Researcher: The target is an RNA-binding protein from Nitrososphaerota, possibly a single domain of it.

Target sequence: MSFTNVHSSLDEINGELRNVEERRETLIKNTRDVIILCSKSIVALHNNEIDEARNKISQATVMLDKFREYAKADLHKYIAVAEQELVEAYMLKSIVEESSLPSKKELNVVGSSYLTGLLDCIGEVKRMVYDKMRVGKAGDATKLFAIMQDLYSIVYPFSVYDNLIPGLRRKLDVSKMLIEDVRAVITEETRRAIMIDAVDNLQKNFLNKH

Starting binder: NSELKREIEFLIRMAEENLRRARRRYERLLKHVQHGPPDDDDLDELERARSNVRFYDRMLRKLKRMLRILEAE

Structure prediction before any mutation:
């Protein structure tokens, strides 16, 4: 019995599997670095260090572009989180700079990464809302809250594709919860402001008569 | 000064309502923190709720003092 065709097939299969394993190892190592750069960029944006954030995002973009070819169609799952983080970082940067949000094509990411990154950005905008409220910039906080609501509303119709985009419904549910949390805080700050104004006016009248 | 008295009494009712709301929220968040490991967002929300309780409590005490002074006239 000849096994010549089996041996040649197994040699080909071994070569294919070694290639996949080598690409997988490269992707795991390097996507971790992309994720770290995106995270540092987001921290920099929250600290109003725009040039630092831009530098980190640029490094992350170049690195991801270099290794994206290694993923091809079969290993894209190993870069999906890095793409998601890159989208989140770019969206937050654009919001901080008050510039247009970049397209999926401009970021060179897949649709699922774009959608999930947009939703993750809602959490970072929530932090900005609270930071603006802390320093008394209620108008800025209201504008940022409107951005949270708009992002949620624009992405929400894609909930019908949850079976195709793992985690999409969960991120939508989290995003809705974050929006309701911010709504409650803004409502409460409004109540406090009304009380302060009313009491201040009352004290002026009281002191004038006493 | 019946108008001033009515305004103070209205603000007292408003402060009391807001204080009750703030206390309920604080108690819910406190129970949540006690029943699981809280993250930083949980702790921030708890402190914000505590601040709201203290704020309305201070406003209510101020308004009641003003009312006592006005009624003594």
């Amino acid at each position: 019995m000849s096994f010549t065709n089996v041996h040649s097939s197994l040699d080909e299969i071994n070569g294919e599997l070694r290639n996949v394993e080598e690409r997988r190892e490269t992707l795991i190592k390097n996507t971790r670095d992309v994720i770290i750069l995106c995270s540092k960029s987001i921290v920099a944006l929250h600290n109003n260090e725009i040039d630092e954030a831009r530098n980190k995002i640029s490094q992350a973009t170049v690195m991801l572009d270099k290794f994206r070819e290694y993923a091809k169609a079969d290993l894209h799952k190993y870069i999906a989180v890095a793409e998601q983080e890159l989208v989140e970082a770019y969206m937050l940067k654009s919001i901080v700079e008050e510039s247009s949000l970049p397209s999926k094509k401009e970021l060179n990411v897949v649709g699922s990464s774009y959608l999930t990154g947009l939703l993750d950005c809602i959490g970072e905008v929530k932090r900005m809302v609270y930071d603006k409220m802390r320093v008394g910039k209620a108008g800025d906080a209201t504008k940022l809250f409107a951005i949270m609501q708009d992002l949620y509303s624009i992405v929400y119709p894609f909930s019908v594709y949850d079976n195709l985009i793992p985690g999409l419904r969960r991120k939508l549910d989290v995003s809705k919860m974050l929006i309701e949390d911010v709504r409650a805080v803004i409502t409460e700050e409004t109540r406090r402001a009304i009380m302060i104004d009313a009491v201040d006016n009352l004290q002026k009248n009281f002191l004038n008569k006493h | 000064n019946s108008e001033l008295k009515r305004e103070i009494e209205f603000l007292i009712r408003m402060a009391e309502e807001n204080l009750r709301r703030a206390r309920r929220r604080y108690e819910r968040l406190l129970k949540h923190v006690q029943h699981g490991p809280p993250d930083d967002d949980d702790l921030d929300e708890l402190e914000r709720a505590r601040s709201n309780v203290r704020f309305y409590d201070r406003m209510l005490r101020k308004l009641k003092r003003m009312l006592r002074i006005l009624e003594a006239e």

Modeller: All structures and effects here come from prediction rather than measurement, and real binding may differ.

Researcher: What happens if the binder's arginine 48 goes to lysine, methionine 59 to glutamate and methionine 66 to serine?

Modeller: Predicted affinity decreases. On the binder's second helix, Lys48 loses arginine's packing against the target's Tyr130 and Val185. Small, polar Ser66 only grazes target Phe206, where methionine also reached Leu202 and Gln203. Glu59 still meets target Met195. Lost nonpolar contact is a plausible cause.

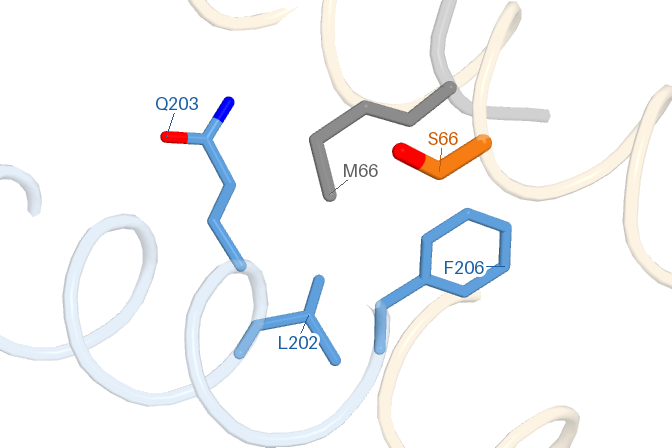
Methionine 66 to serine near target Leu202, Gln203 and Phe206, with the old side chain gray, the new one orange and target residues blue. The close-ups each come from a single predicted structure, whose polar contacts are dashed; the text goes by what most predictions agree on, which may be fewer bonds.

Researcher: And glutamate 16 to glutamine, lysine 62 to isoleucine and glutamate 73 to alanine?

Modeller: The calculation shows no real change, so the starting design remains the incumbent. Position 16 makes no lasting contact either way, Ile62 loosens the packing on target Gln203, and terminal Ala73 drops a hydrogen bond to target His210. Those contacts seem dispensable.

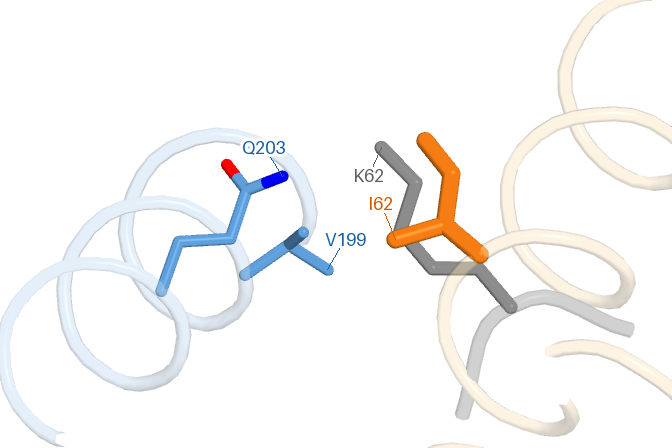
Lysine 62 to isoleucine, with target Val199 and Gln203.

Researcher: What about asparagine 18 to leucine, arginine 48 to methionine and methionine 59 to alanine?

Modeller: This mutant is predicted to bind about as well as the incumbent. Met48 keeps the packing on target Tyr130 and Val185, suggesting that no charge is needed there. Leu18 stays marginal. Ala59 loses target Met195, perhaps offset by a new salt bridge from binder Asp41 to target Arg127.

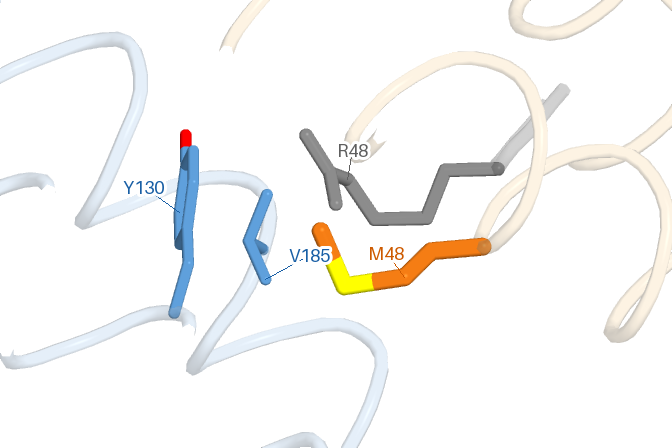
Arginine 48 to methionine, with target Tyr130 and Val185.

Researcher: Glutamate 45 to leucine, with methionine 66 to tyrosine?

Modeller: Predicted affinity holds steady. Leu45 merely brushes the target, while Tyr66 keeps methionine's contacts with target Gln203 and Phe206 but not Leu202. A ring appears to fit there without adding much.

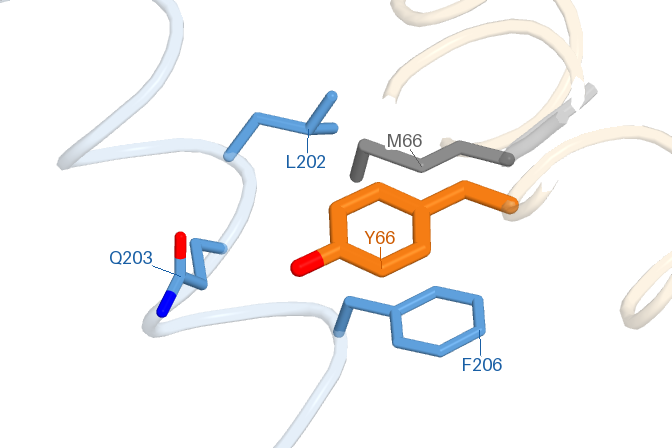
Methionine 66 to tyrosine, with target Leu202, Gln203 and Phe206.

Researcher: Glutamate 45 to arginine, with phenylalanine 55 to tyrosine?

Modeller: The pair is disfavored by the calculation. Arg45 gains a salt bridge to target Asp181 but sits near the positive Lys126. Tyr55 keeps target Arg192 and Ile196 yet loses Met195, and binder Ser51 and Asn52 lose their hydrogen bonds to Arg192. The added hydroxyl may suit this greasy patch poorly, though either mutation could be responsible.

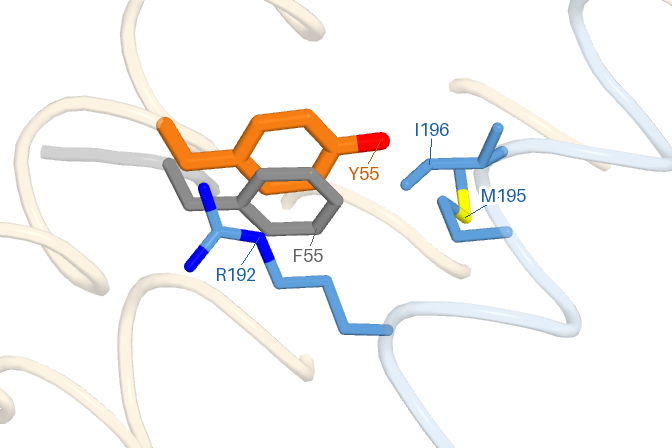
Phenylalanine 55 to tyrosine, with target Arg192, Met195 and Ile196.

Researcher: Arginine 48 to phenylalanine, with methionine 66 to leucine?

Modeller: This is expected to enhance affinity greatly, and the mutant becomes the incumbent. Phe48 retains target Tyr130 and Val185 and adds Met133 and Arg134, while Leu66 packs only on target Phe206. A broad ring covering that largely nonpolar patch is the likelier explanation, but the two mutations are not separated.

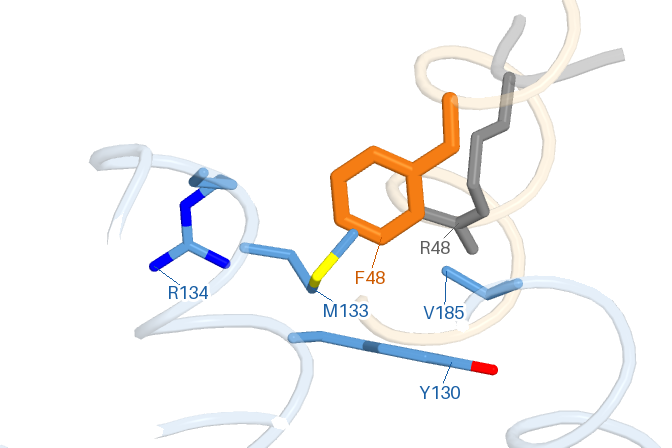
Arginine 48 to phenylalanine, with target Tyr130, Met133, Arg134 and Val185.

Researcher: From there, asparagine 18 to alanine, arginine 21 to glutamine and phenylalanine 48 to isoleucine?

Modeller: Predicted affinity decreases sharply. Ile48 is hydrophobic but shorter, and no longer reaches target Met133 or Arg134. On the binder's first helix, Gln21 gives up arginine's salt bridge to target Glu188, while position 18 was already peripheral. Both losses may contribute.

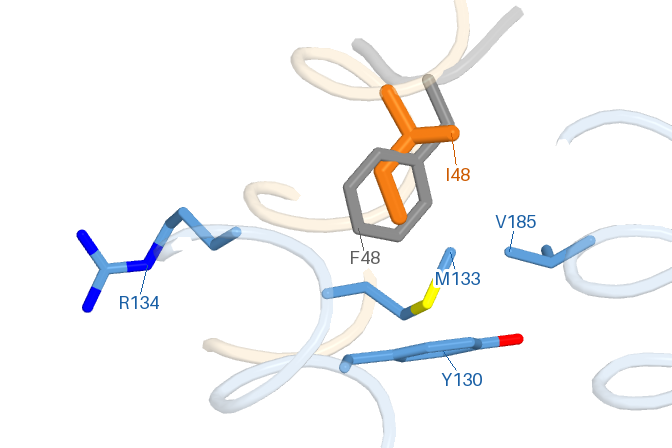
Phenylalanine 48 to isoleucine, with target Tyr130, Met133, Arg134 and Val185.

Researcher: Arginine 21 to leucine and arginine 25 to isoleucine?

Modeller: The mutant is predicted to bind much worse. Neither new side chain holds onto the target. Arg21 had paired with target Glu188 and lain against Arg191, whereas Arg25 only skimmed the surface. Short hydrocarbon side chains probably have little to offer this charged edge.

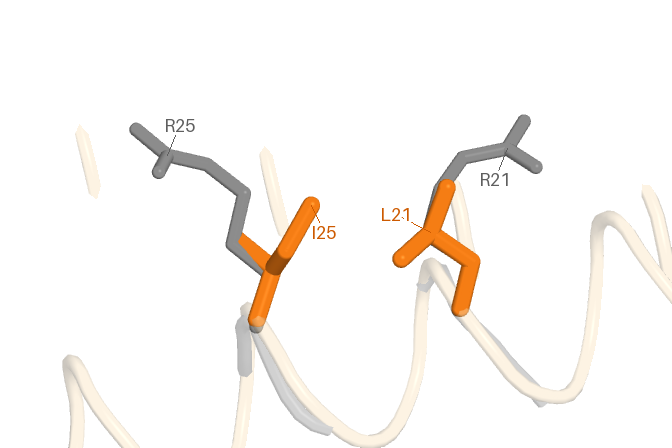
Arginine 21 to leucine and arginine 25 to isoleucine, with the old binder overlaid on the new pose and no target residue near enough to draw.

Researcher: Aspartate 41 to tryptophan and phenylalanine 48 to aspartate?

Modeller: The calculation strongly disfavors them. Trp41 keeps target Tyr130 but loses Lys126, and Asp48 abandons everything the phenylalanine covered. A small, charged group is a poor match for methionine and valine, so I suspect position 48 most.

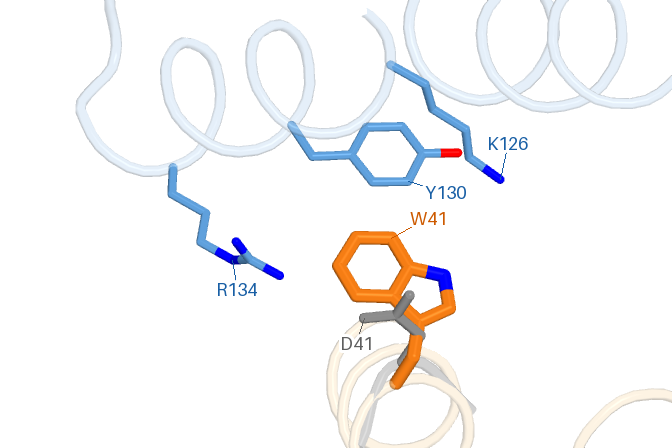
Aspartate 41 to tryptophan, with the old binder overlaid on the new pose beside target Lys126, Tyr130 and Arg134.

Researcher: Glutamate 7 to methionine, serine 51 to aspartate and tyrosine 56 to serine?

Modeller: These are expected to reduce affinity substantially. Met7 still rests on target Leu202, but Ser56 loses tyrosine's packing and hydrogen bond with target Glu188. Asp51 and the unchanged Asn52 both lack their former hydrogen bonds to target Arg192. The centre of the interface seems to come loose.

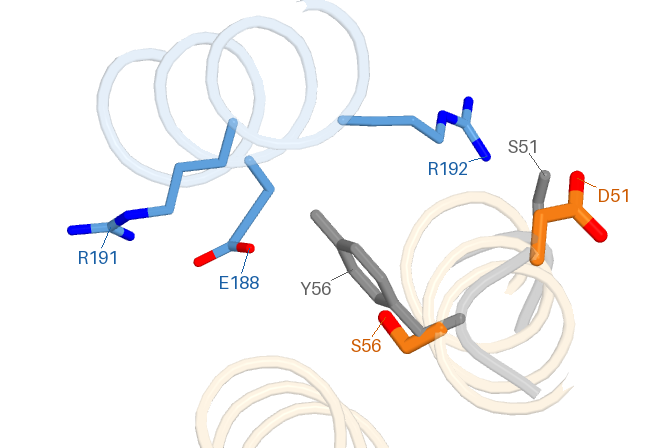
Tyrosine 56 to serine and serine 51 to aspartate, with target Glu188, Arg191 and Arg192.

Researcher: Leucine 4 to methionine and leucine 70 to phenylalanine?

Modeller: Predicted affinity hardly moves. Met4 trades target Leu202 for Asn205 and Lys209. Phe70 settles on target Phe206 as binder Leu66 and Ile69 leave it, so contact looks redistributed rather than increased.

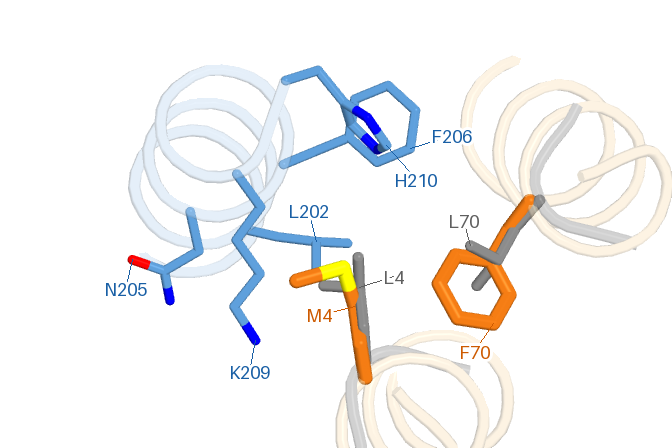
Leucine 4 to methionine and leucine 70 to phenylalanine, with target Leu202, Asn205, Phe206, Lys209 and His210.

Researcher: Aspartate 44 to phenylalanine, asparagine 52 to glycine and tyrosine 56 to tryptophan?

Modeller: The mutant is predicted to bind better and takes over as incumbent. Phe44 gives up a salt bridge to target Arg134 and removes a negative charge near Asp131. It covers target Tyr130, Met133, Arg134 and Val185, taking over part of binder Phe48's patch. Trp56 still hydrogen-bonds to target Glu188 and now packs on Arg191, Arg192 and Met195. Gly52 loses asparagine's contacts but may make room for the larger ring. No mutation can be credited alone.

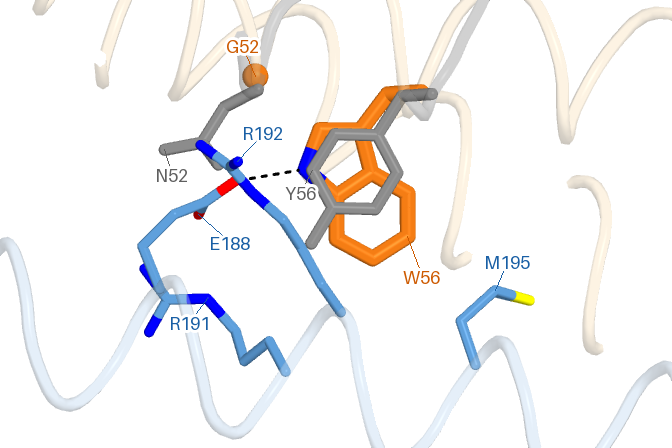
Tyrosine 56 to tryptophan and asparagine 52 to glycine, with target Glu188, Arg191, Arg192 and Met195.

Researcher: On that incumbent, serine 2 to glutamate, asparagine 18 to histidine and glutamate 73 to alanine?

Modeller: The calculation is indifferent. Position 2 stays off the target, His18 replaces a hydrogen bond to target Arg191 with packing, and Ala73 again gives up the bond to target His210 at no apparent cost.

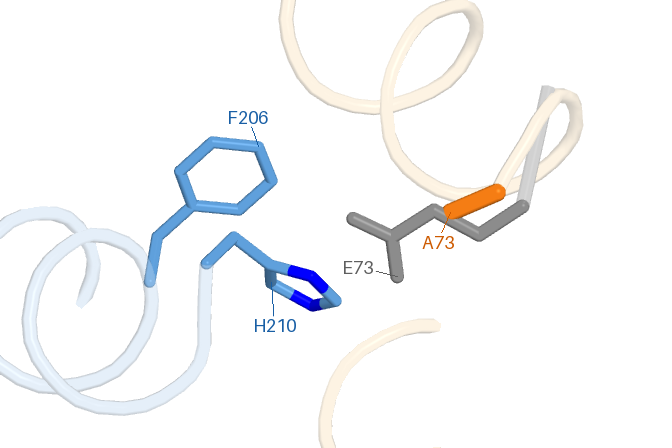
Glutamate 73 to alanine, with target Phe206 and His210.

Researcher: Methionine 14 to alanine and arginine 25 to histidine?

Modeller: No appreciable change in affinity is expected. In this incumbent, Met14 only grazes target Met195, and Arg25 only brushes target Asp181 and Ala184, so there is little to lose.

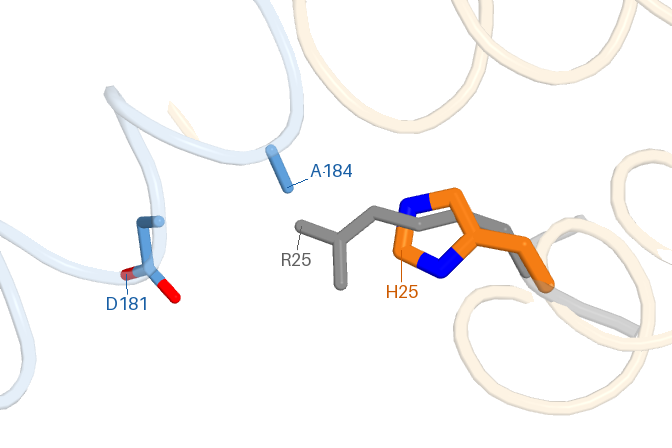
Arginine 25 to histidine, with target Asp181 and Ala184.

Researcher: Glutamate 7 to glycine and arginine 21 to histidine?

Modeller: Predicted binding stays about level, although Gly7 loses target Leu202 and His21 loses target Arg191. In this incumbent Arg21 already lacks its salt bridge to target Glu188 and lies near a like charge, which may explain why replacing it is now tolerated.

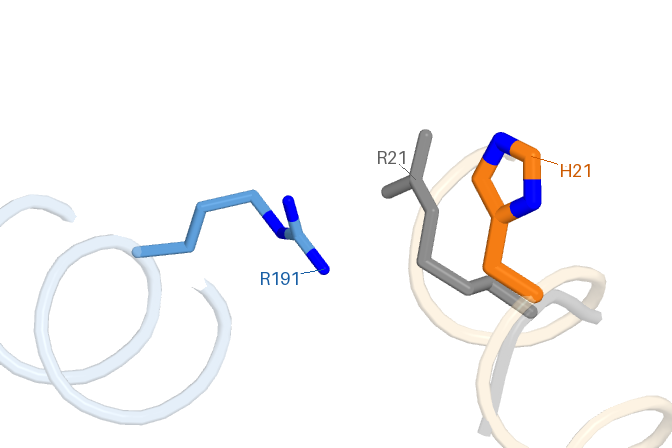
Arginine 21 to histidine, with target Arg191.

Researcher: Serine 51 to lysine and isoleucine 69 to valine?

Modeller: The calculation rates this alongside the incumbent. Val69 still packs on target Phe206. Lys51 loses serine's hydrogen bond to target Arg192, so that bond appears unnecessary here.

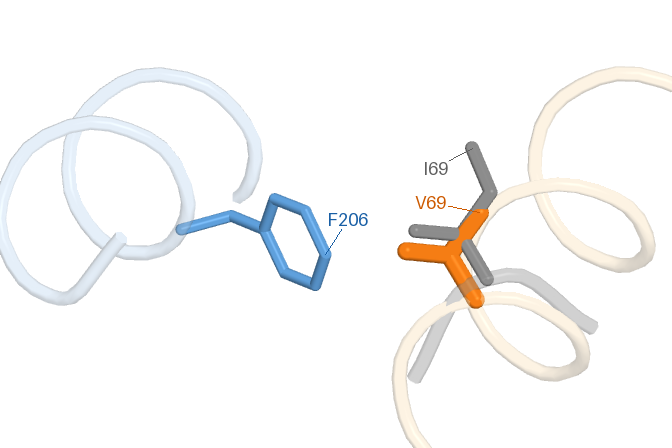
Isoleucine 69 to valine, with target Phe206.

Researcher: Glutamate 45 to aspartate, phenylalanine 55 to lysine and leucine 70 to valine?

Modeller: There is a large decrease in predicted affinity. Asp45 keeps its polar bonds to target Lys126 and Tyr130 but packs less, and Val70 retains target Phe206. Lys55 loses target Met195 and Ile196 and brings a positive charge beside Arg192, making it the leading suspect.

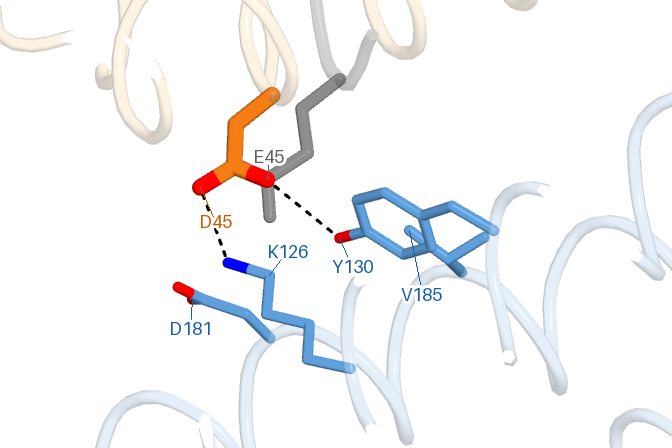
Glutamate 45 to aspartate, with target Lys126, Tyr130, Asp181 and Val185.

Researcher: Which design comes out best, and what does this target want?

Modeller: The best carries aspartate 44 to phenylalanine, arginine 48 to phenylalanine, asparagine 52 to glycine, tyrosine 56 to tryptophan and methionine 66 to leucine. It is predicted to bind far better than the start, with a confidently modelled interface.

Final binder: NSELKREIEFLIRMAEENLRRARRRYERLLKHVQHGPPDDDDLFELEFARSGVRFWDRMLRKLKRLLRILEAE

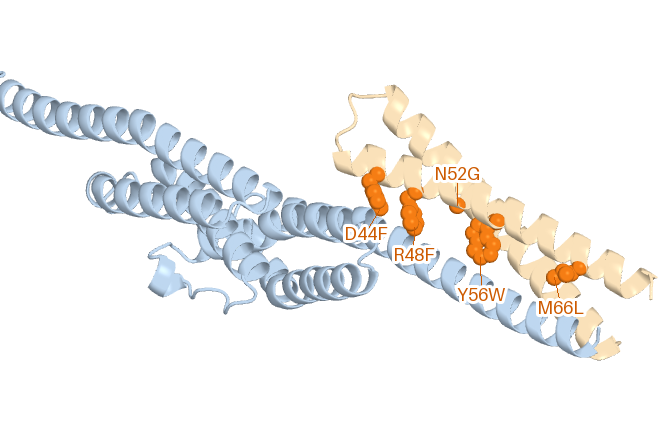
The final complex, with the target pale blue, the binder pale orange and side chains that differ from the start as orange spheres.

The predictions favor aromatic side chains along the binder's second helix. Phe44 and Phe48 together cover the target's Tyr130, Met133 and Val185, and Phe55 lies on its Arg192, Met195 and Ile196. Trp56, with the small Gly52 nearby, combines packing with a hydrogen bond to target Glu188. Binder Asp41 and Glu45 supply negative charges for target Arg127 and Lys126. Further along, binder Leu4, Ile8, Leu66, Ile69 and Leu70 give nonpolar cover to target Leu202 and Phe206, where the exact side chain seems to matter less.

The disfavored mutants, each with several mutations, argue against short or charged residues at binder position 48, polar or charged ones at 55, and small ones at 56. They also caution against removing Arg21 while it pairs with target Glu188. Peripheral binder positions such as 2, 16 and 73 appear tolerant of change.